# Reading the interface of a YlqD minibinder

A tryptophan stands out among the side chains lining this site on YlqD, a protein from Selenomonas sp. oral taxon 149 str. 67H29BP. Our 63-residue minibinder meets the site with a strand, a long helix and a trailing loop. All structures and binding outcomes here come from computation, with nothing measured.

Target, possibly one domain of the protein: MKINWKRKLYQEKYYMTQTSHIAERLEMLIRKNARVAQDQTAYLKQENEIRARYLEKQGILEKLDEQIAARESKRNTLEGMIQVVCGINGELVEFDEDLWSGLLDHICVKEDGQIVVVFKGGIEIGVDG

Starting binder: MIRLTAKLPDGRELTFYIPEEEPDPHSAFIAAIEEALKRQLIKEDEQLEKIIESHPEFFEENN

The two are predicted to dock like this:
């Protein structure tokens, strides 16, 4: 639940915390230029610098959001698989084909007799014996 | 000893040993699967925390 709390905080603060300070400065600069005479060369340079920082932050946020979403997707898959495995280990219920089809990708038998169980999500368990 | 090797998606390998005299090798195999899954879950949580900690400016309450 700690990770879900941080994800929720991140999403709720996304535009308020990551870009709001820079966006407020840009808005105030634009309003000042509309109401107060000032050097237009200096204004445009200042506006461009603030706008470039805004776009840079927005780009970082987009990449960060993608990374977080990918990690949470993997986490949710692993949690689901753990729940299934814990159910099997807790009681002697016969294997349900639908239950195992959600966990397994395939099983390989190698020439040396090693059995490799490949799970969805990329975990492989080899049995040496 | 029966040796189980779990390859995790991040390239780590976990090794489990089951005694040949183990009275319930099926449950021991399921326990190895569960441990490998739990280890990978911990790793994913650690990676997410590292991502968050590398950009603290995006997670502050007051900007």
């Amino acid at each position: 639940m700690k990770i879900n709390w941080k994800r929720k905080l991140y999403q709720e603060k996304y535009y308020m915390t990551q870009t709001s300070h820079i966006a407020e400065r840009l808005e105030m600069l634009i309003r000042k230029n509309a109401r107060v005479a000032q050097d237009q060369t200096a204004y445009l340079k200042q506006e461009n610098e603030i706008r470039a920082r805004y776009l840079e932050k927005q780009g970082i946020l987009e990449k960060l959001d993608e990374q977080i979403a990918a990690r949470e997707s993997k986490r949710n898959t692993l949690e689901g698989m753990i729940q299934v495995v814990c159910g099997i280990n807790g009681e002697l219920v016969e294997f349900d084909e639908d239950l195992w089809s959600g966990l397994l990708d395939h099983i390989c038998v190698k020439e040396d007799g090693q059995i490799v169980v490949v799970f969805k999500g990329g975990i492989e368990i080899g049995v040496d014996g | 000893m029966i040796r189980l090797t779990a390859k995790l998606p991040d390239g780590r390998e976990l090794t489990f040993y089951i005694p040949e005299e183990e009275p319930d090798p099926h449950s021991a195999f399921i326990a190895a699967i569960e441990e490998a899954l739990k280890r990978q879950l911990i790793k994913e949580d650690e990676q997410l925390e590292k991502i968050i900690e590398s950009h603290p400016e995006f997670f502050e309450e007051n900007n």

Each design mutates the baseline, the best binder so far.

## 1. Helix and loop together

Problem: What does D45G/L48Y/F58L do to the starting binder?

Solution: Predicted binding is essentially unchanged, so the baseline stays. G45 gives up a salt bridge to target R75, and L58 only grazes a patch where F58 packed against target K57, I60 and L64. Y48 trades target I3 and I68 for W5, which may offset those losses.

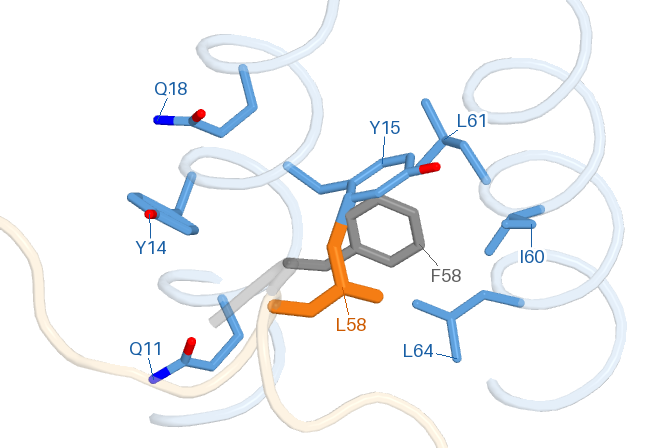
F58L near target Y14, I60 and L64, with the old side chain gray, the new one orange and target residues blue. Dashes in these pictures mark polar contacts in a single prediction; only those that persist from model to model count as bonds in the text.

## 2. Asparagine, histidine and tryptophan

Problem: How does I30N/K38H/F58W fare?

Solution: Computed binding drops sharply, and no reliable pose emerges. Binder I30 lies against target I88 and the tryptophan, W100, an oily spot that probably suits asparagine poorly. But K38 on target I82 and F58 in the loop change too, so the blame cannot be assigned.

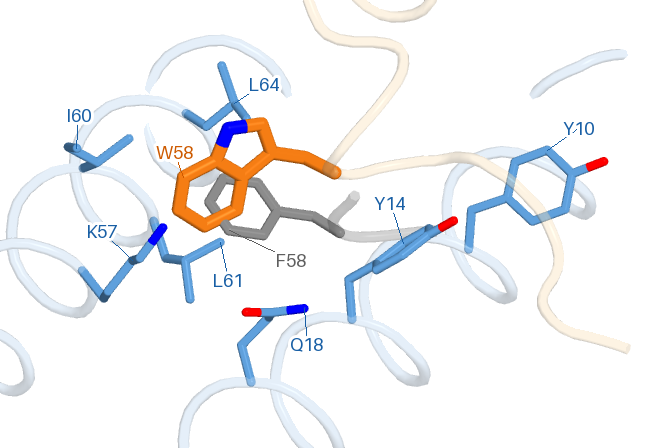
F58W beside target K57, I60 and L64.

## 3. Mutations along the chain

Problem: What happens with I2T/F29T/L48F/F59V?

Solution: The design badly underperforms in silico, with no dependable placement. In the baseline, F29 covers target I125, F59 meets target Y10 and L64, and L48 meets target I3 and I68, while I2 hardly participates. Shrinking both aromatic rings plausibly sacrifices hydrophobic burial.

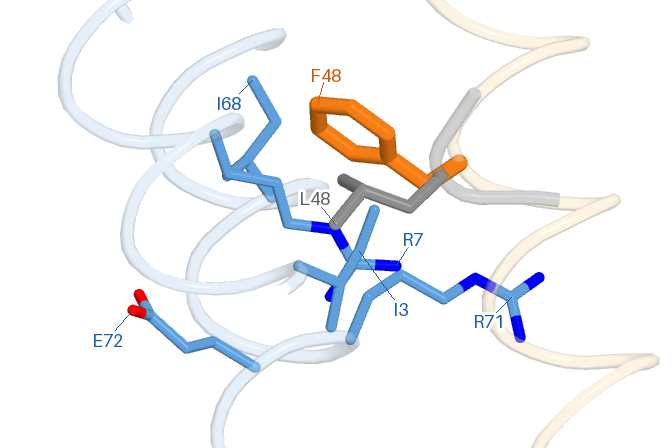
L48F near target I3, I68 and R71.

## 4. Arginine in the helix

Problem: Does L37R/Q40N/L48M help or hurt?

Solution: It comes out far behind in the prediction, and its pose is uncertain. Binder L37 nestles among target M81, I82 and I123, where burying a charge should be costly. That is the leading suspect, though shortening Q40, which rests on target L78, or replacing L48 could contribute.

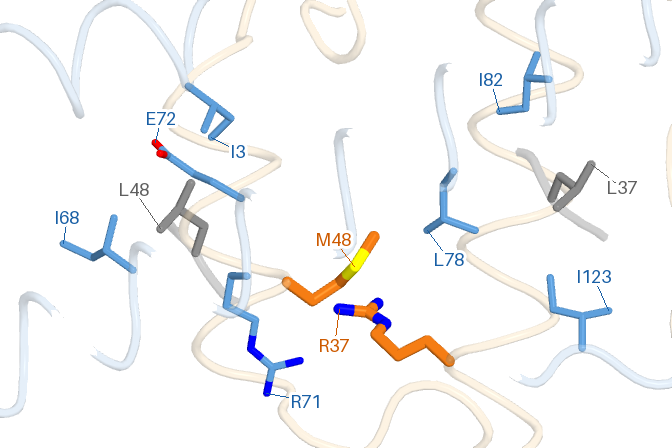
L37R and L48M overlaid on the baseline pose, with target I68, I82 and I123.

## 5. A shorter acid

Problem: What is the effect of E44D alone?

Solution: It is predicted to destabilize the complex severely, leaving no trustworthy pose. Binder E44 forms a salt bridge with target R71 and lies along K74. Aspartate keeps the charge but is one carbon shorter and less comfortable in a helix, so reach or helix stability may be at fault.

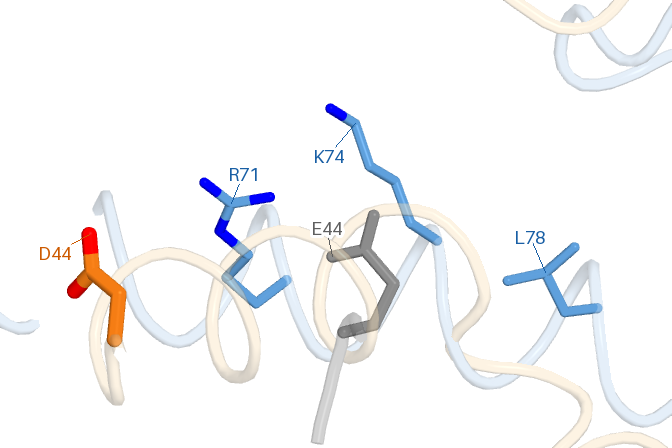
E44D overlaid on the baseline pose, with target R71, K74 and L78.

## 6. A ring in the loop

Problem: How does the binder respond to E57F?

Solution: Predicted binding is greatly reduced, and the model cannot settle on a pose. Binder E57 only brushes target K57, so its contacts do not explain a loss this large.

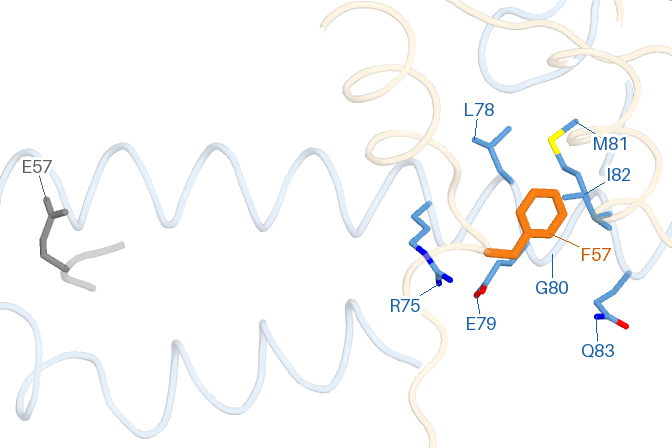
E57F overlaid on the baseline pose, with target L78, E79 and I82.

## 7. Three smaller side chains

Problem: Where does L4A/I30V/E60N land?

Solution: Computed binding goes down, with no convincing pose. Binder L4 packs against target V127, and I30 against target I88 and W100, while E60 has no lasting partner. Trimming the two hydrophobic residues may leave gaps, though neither is tested alone.

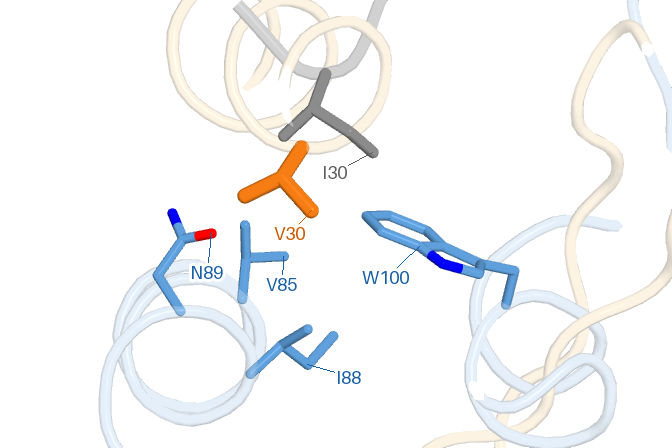
I30V beside target V85, I88 and W100.

## 8. A branched residue in the loop

Problem: What about E57I?

Solution: This design also falls far behind in the prediction, its placement unresolved. Two different hydrophobic replacements now point the same way. Perhaps the loop needs a polar residue here, or benefits from a negative charge near target K57.

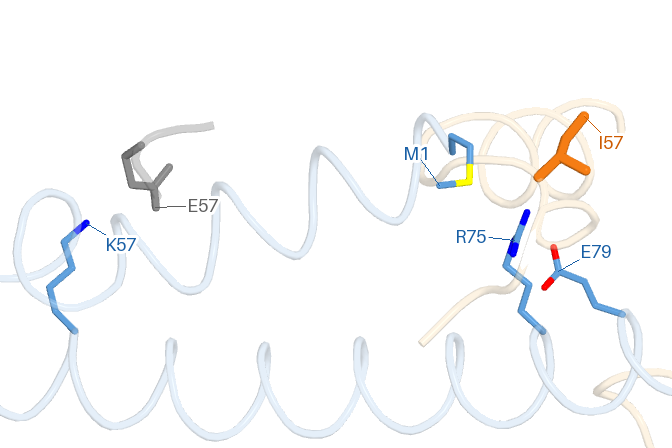
E57I overlaid on the baseline pose, with target K57, R75 and E79.

## 9. Alanine to leucine

Problem: What does A32L do in the helix?

Solution: It is predicted to stabilize the complex and becomes the baseline. A32 has no consistent contact, whereas L32 reaches target I125, probably burying more of that hydrophobic strand. Elsewhere, binder F59 shifts from target Y10 to Q11, and binder L48 leaves target I3.

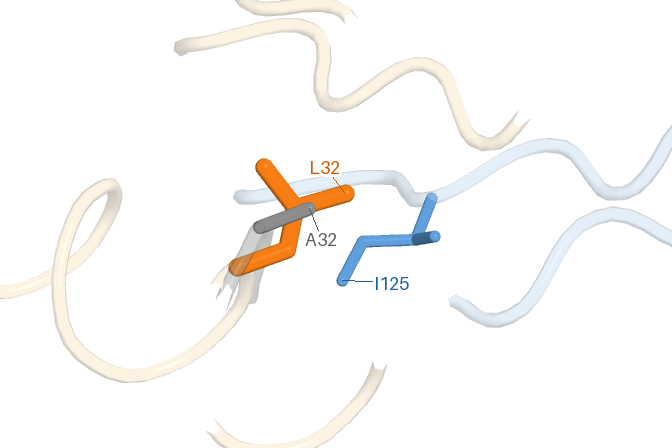
A32L beside target I125.

## 10. Strand and tail

Problem: Building on A32L, how does L4A/F59M/E60L/E61D perform?

Solution: Computed binding falls steeply, without a credible pose. The mutations disturb L4 on target V127, F59 on target Q11, L64 and I68, and E61's salt bridge to target K13. Binder E60 merely skims target Y14. L4A now appears in two losing designs, which is suggestive but not proof.

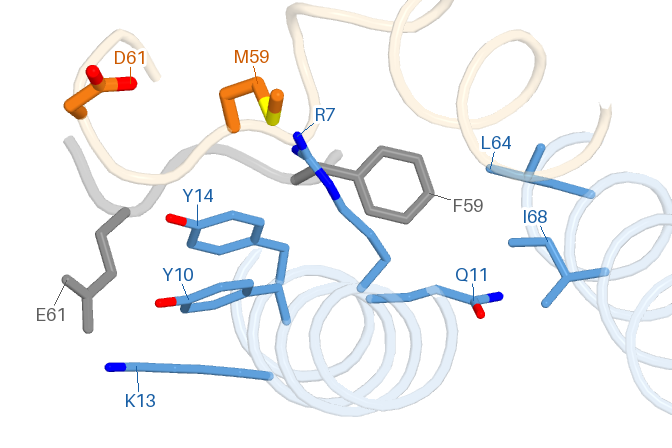
F59M and E61D overlaid on the baseline pose, with target K13, Y14 and L64.

## 11. Proline and two aromatics

Problem: Is I2P/L41F/F58Y a gain or a loss?

Solution: Predicted binding is much reduced, and the pose is unreliable. A ring might crowd L41's place among target R75, L78, E79 and I82. Tyrosine also brings a hydroxyl to F58's oily patch on target I60, L61 and L64, and proline could distort the binder's strand.

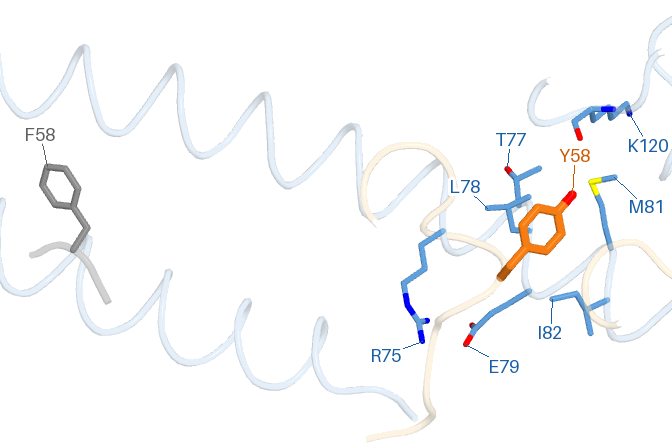
F58Y overlaid on the baseline pose, with target L78, M81 and I82.

## 12. Leucine to phenylalanine

Problem: What follows from L37F?

Solution: It underperforms in silico. F37 keeps leucine's contacts with target M81, I82 and I123 and adds L78, V85 and F119. Touching more residues does not guarantee a better fit, and the ring may be too bulky for this pocket.

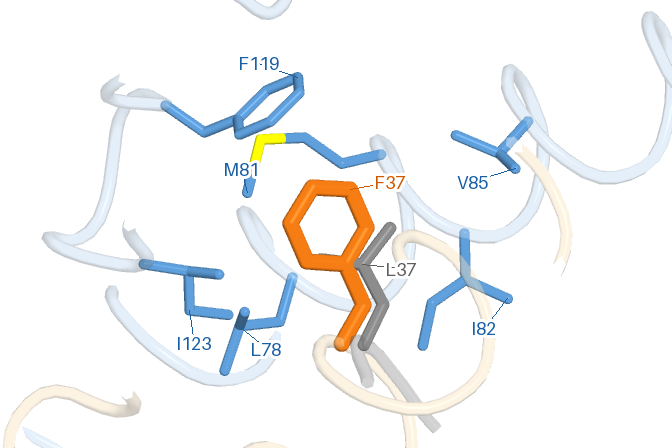
L37F among target M81, I82, V85 and F119.

## 13. An isomer swap and two arginines

Problem: How does R3K/I33L/R39A compare?

Solution: It comes out ahead in the prediction, and all three mutations carry forward. L33 keeps target F119 and I125 and adds V85, while binder F29 gains target V117. K3 retains the backbone hydrogen bond to target D128 but loses the salt bridge, and position 39 stays off the interface. Better packing is a plausible cause, though I33L is not isolated.

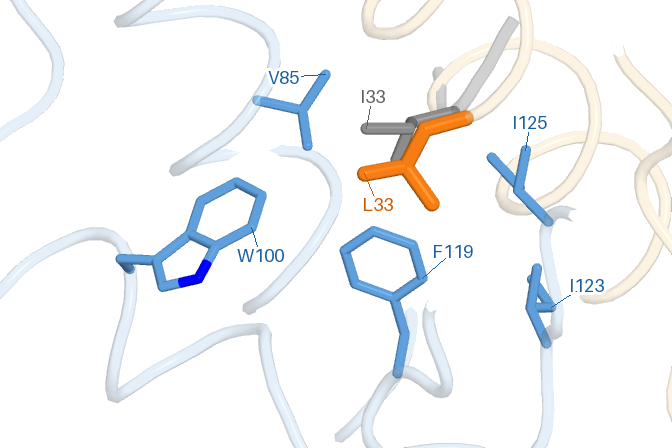
I33L among target V85, F119 and I125.

## 14. Arginine, isoleucine and tyrosine

Problem: What does K7R/L33I/Q40Y do to this baseline?

Solution: Computed binding plunges, and no firm pose remains. L33I restores a residue that earlier baselines tolerate, so it seems unlikely to explain everything. Tyrosine may fit poorly where Q40 meets target L78. Binder K7 bonds to target E124 through its backbone, which arginine could in principle preserve.

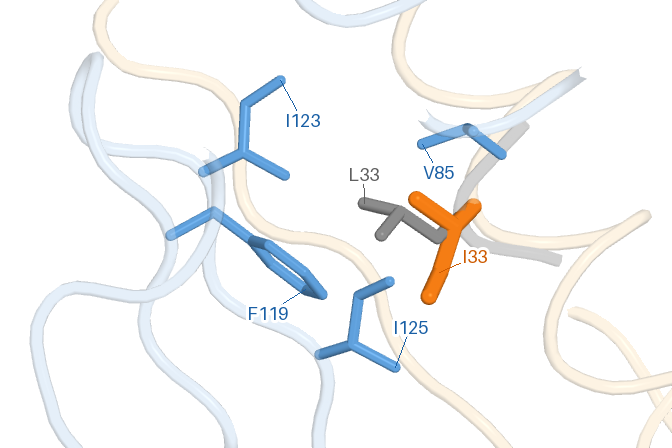
L33I beside target V85, F119 and I125.

## 15. Valine, glutamate and tyrosine

Problem: How does I2V/L8E/L32Y turn out?

Solution: It is predicted to destabilize the complex greatly, with its placement in doubt. Tyrosine may be too large for L32's spot on target I125. Binder I2 and L8 make only glancing contacts, though a charge at position 8 could upset the binder's own fold.

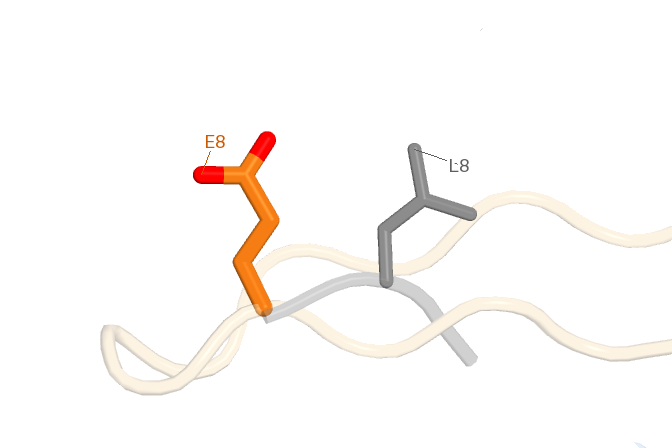
L8E overlaid on the baseline pose, with no target residue close enough to draw.

## 16. Both ends of the helix

Problem: What comes of H26L/L48I/K50R/F59Y?

Solution: Predicted binding is improved, making this the baseline. H26 has no stable contact by now, but L26 packs against target L92 and W100, a natural setting for leucine. I48 exchanges target I3 and W5 for R7 and E72 while keeping R71. R50 stays clear, and Y59 touches only lightly. Binder I51 gains target I68, while L41 loses target L78 and E79. No single mutation can claim the credit.

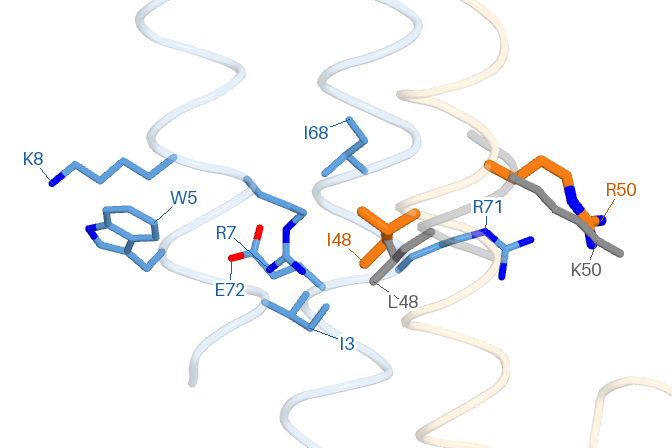
L48I and K50R near target R7, I68, R71 and E72.

## 17. Rearranging charges

Problem: What does E44Q/D45E/Q47R/E49I do?

Solution: It trails far behind in silico, lacking a reliable pose. Q44 cannot form E44's salt bridge to target R71, and R47 puts positive charge where Q47 meets that same arginine. D45E lengthens the partner of target R75, while E49 has no regular contact. An electrostatic mismatch seems likely.

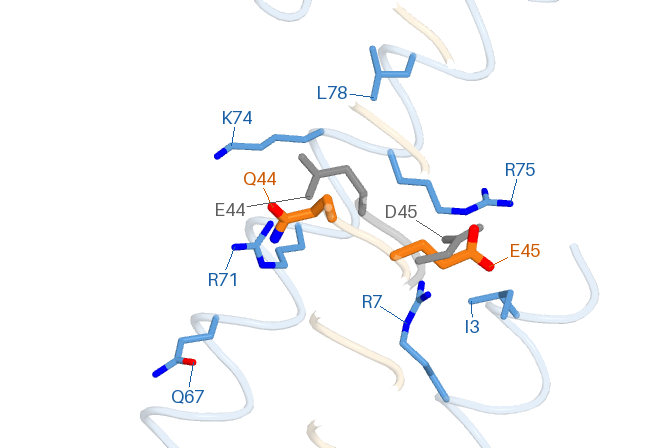
E44Q and D45E overlaid on the baseline pose, with target R71, K74 and R75.

## What YlqD wants

The best binder is design 16, carrying R3K/H26L/A32L/I33L/R39A/L48I/K50R/F59Y. Its computed binding is far better than the start's, and its modelled interface is confident.

Final binder: MIKLTAKLPDGRELTFYIPEEEPDPLSAFIALLEEALKAQLIKEDEQIERIIESHPEFYEENN

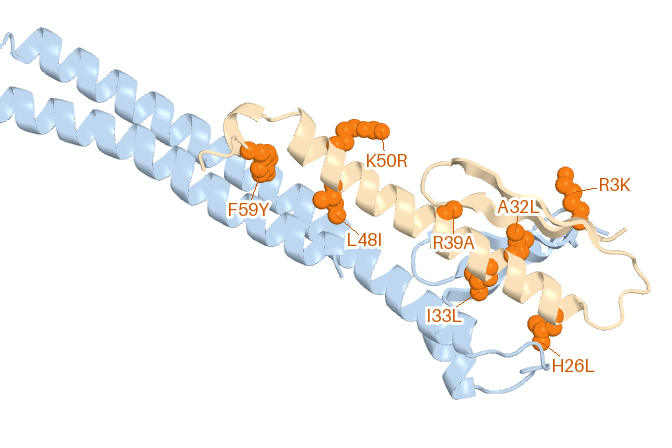
The final complex, with the target pale blue, the binder pale orange and mutated side chains as orange spheres.

The predictions favor a binder strand whose positions 3, 5 and 7 pair through the backbone with target D128, G126 and E124, with L4 covering target V127.

Along the helix, they favor hydrophobic residues of the right size: L26 and I30 against target W100, F29, L32 and L33 around target I125, and L37 and L41 on target I82. Single mutations support leucine over alanine at 32 and over phenylalanine at 37.

Farther along, they favor glutamate at 44 facing target R71. D45 pairs with target R75, though one design loses that bridge without net cost. In the loop, the best design keeps E57, whose backbone bonds to target Q18, and F58 on target I60 and L64.

The clearest things to avoid are a shorter acid at 44 and hydrophobic residues at 57. With less certainty, the predictions also disfavor polar residues in the hydrophobic patches and added positive charge near target R71.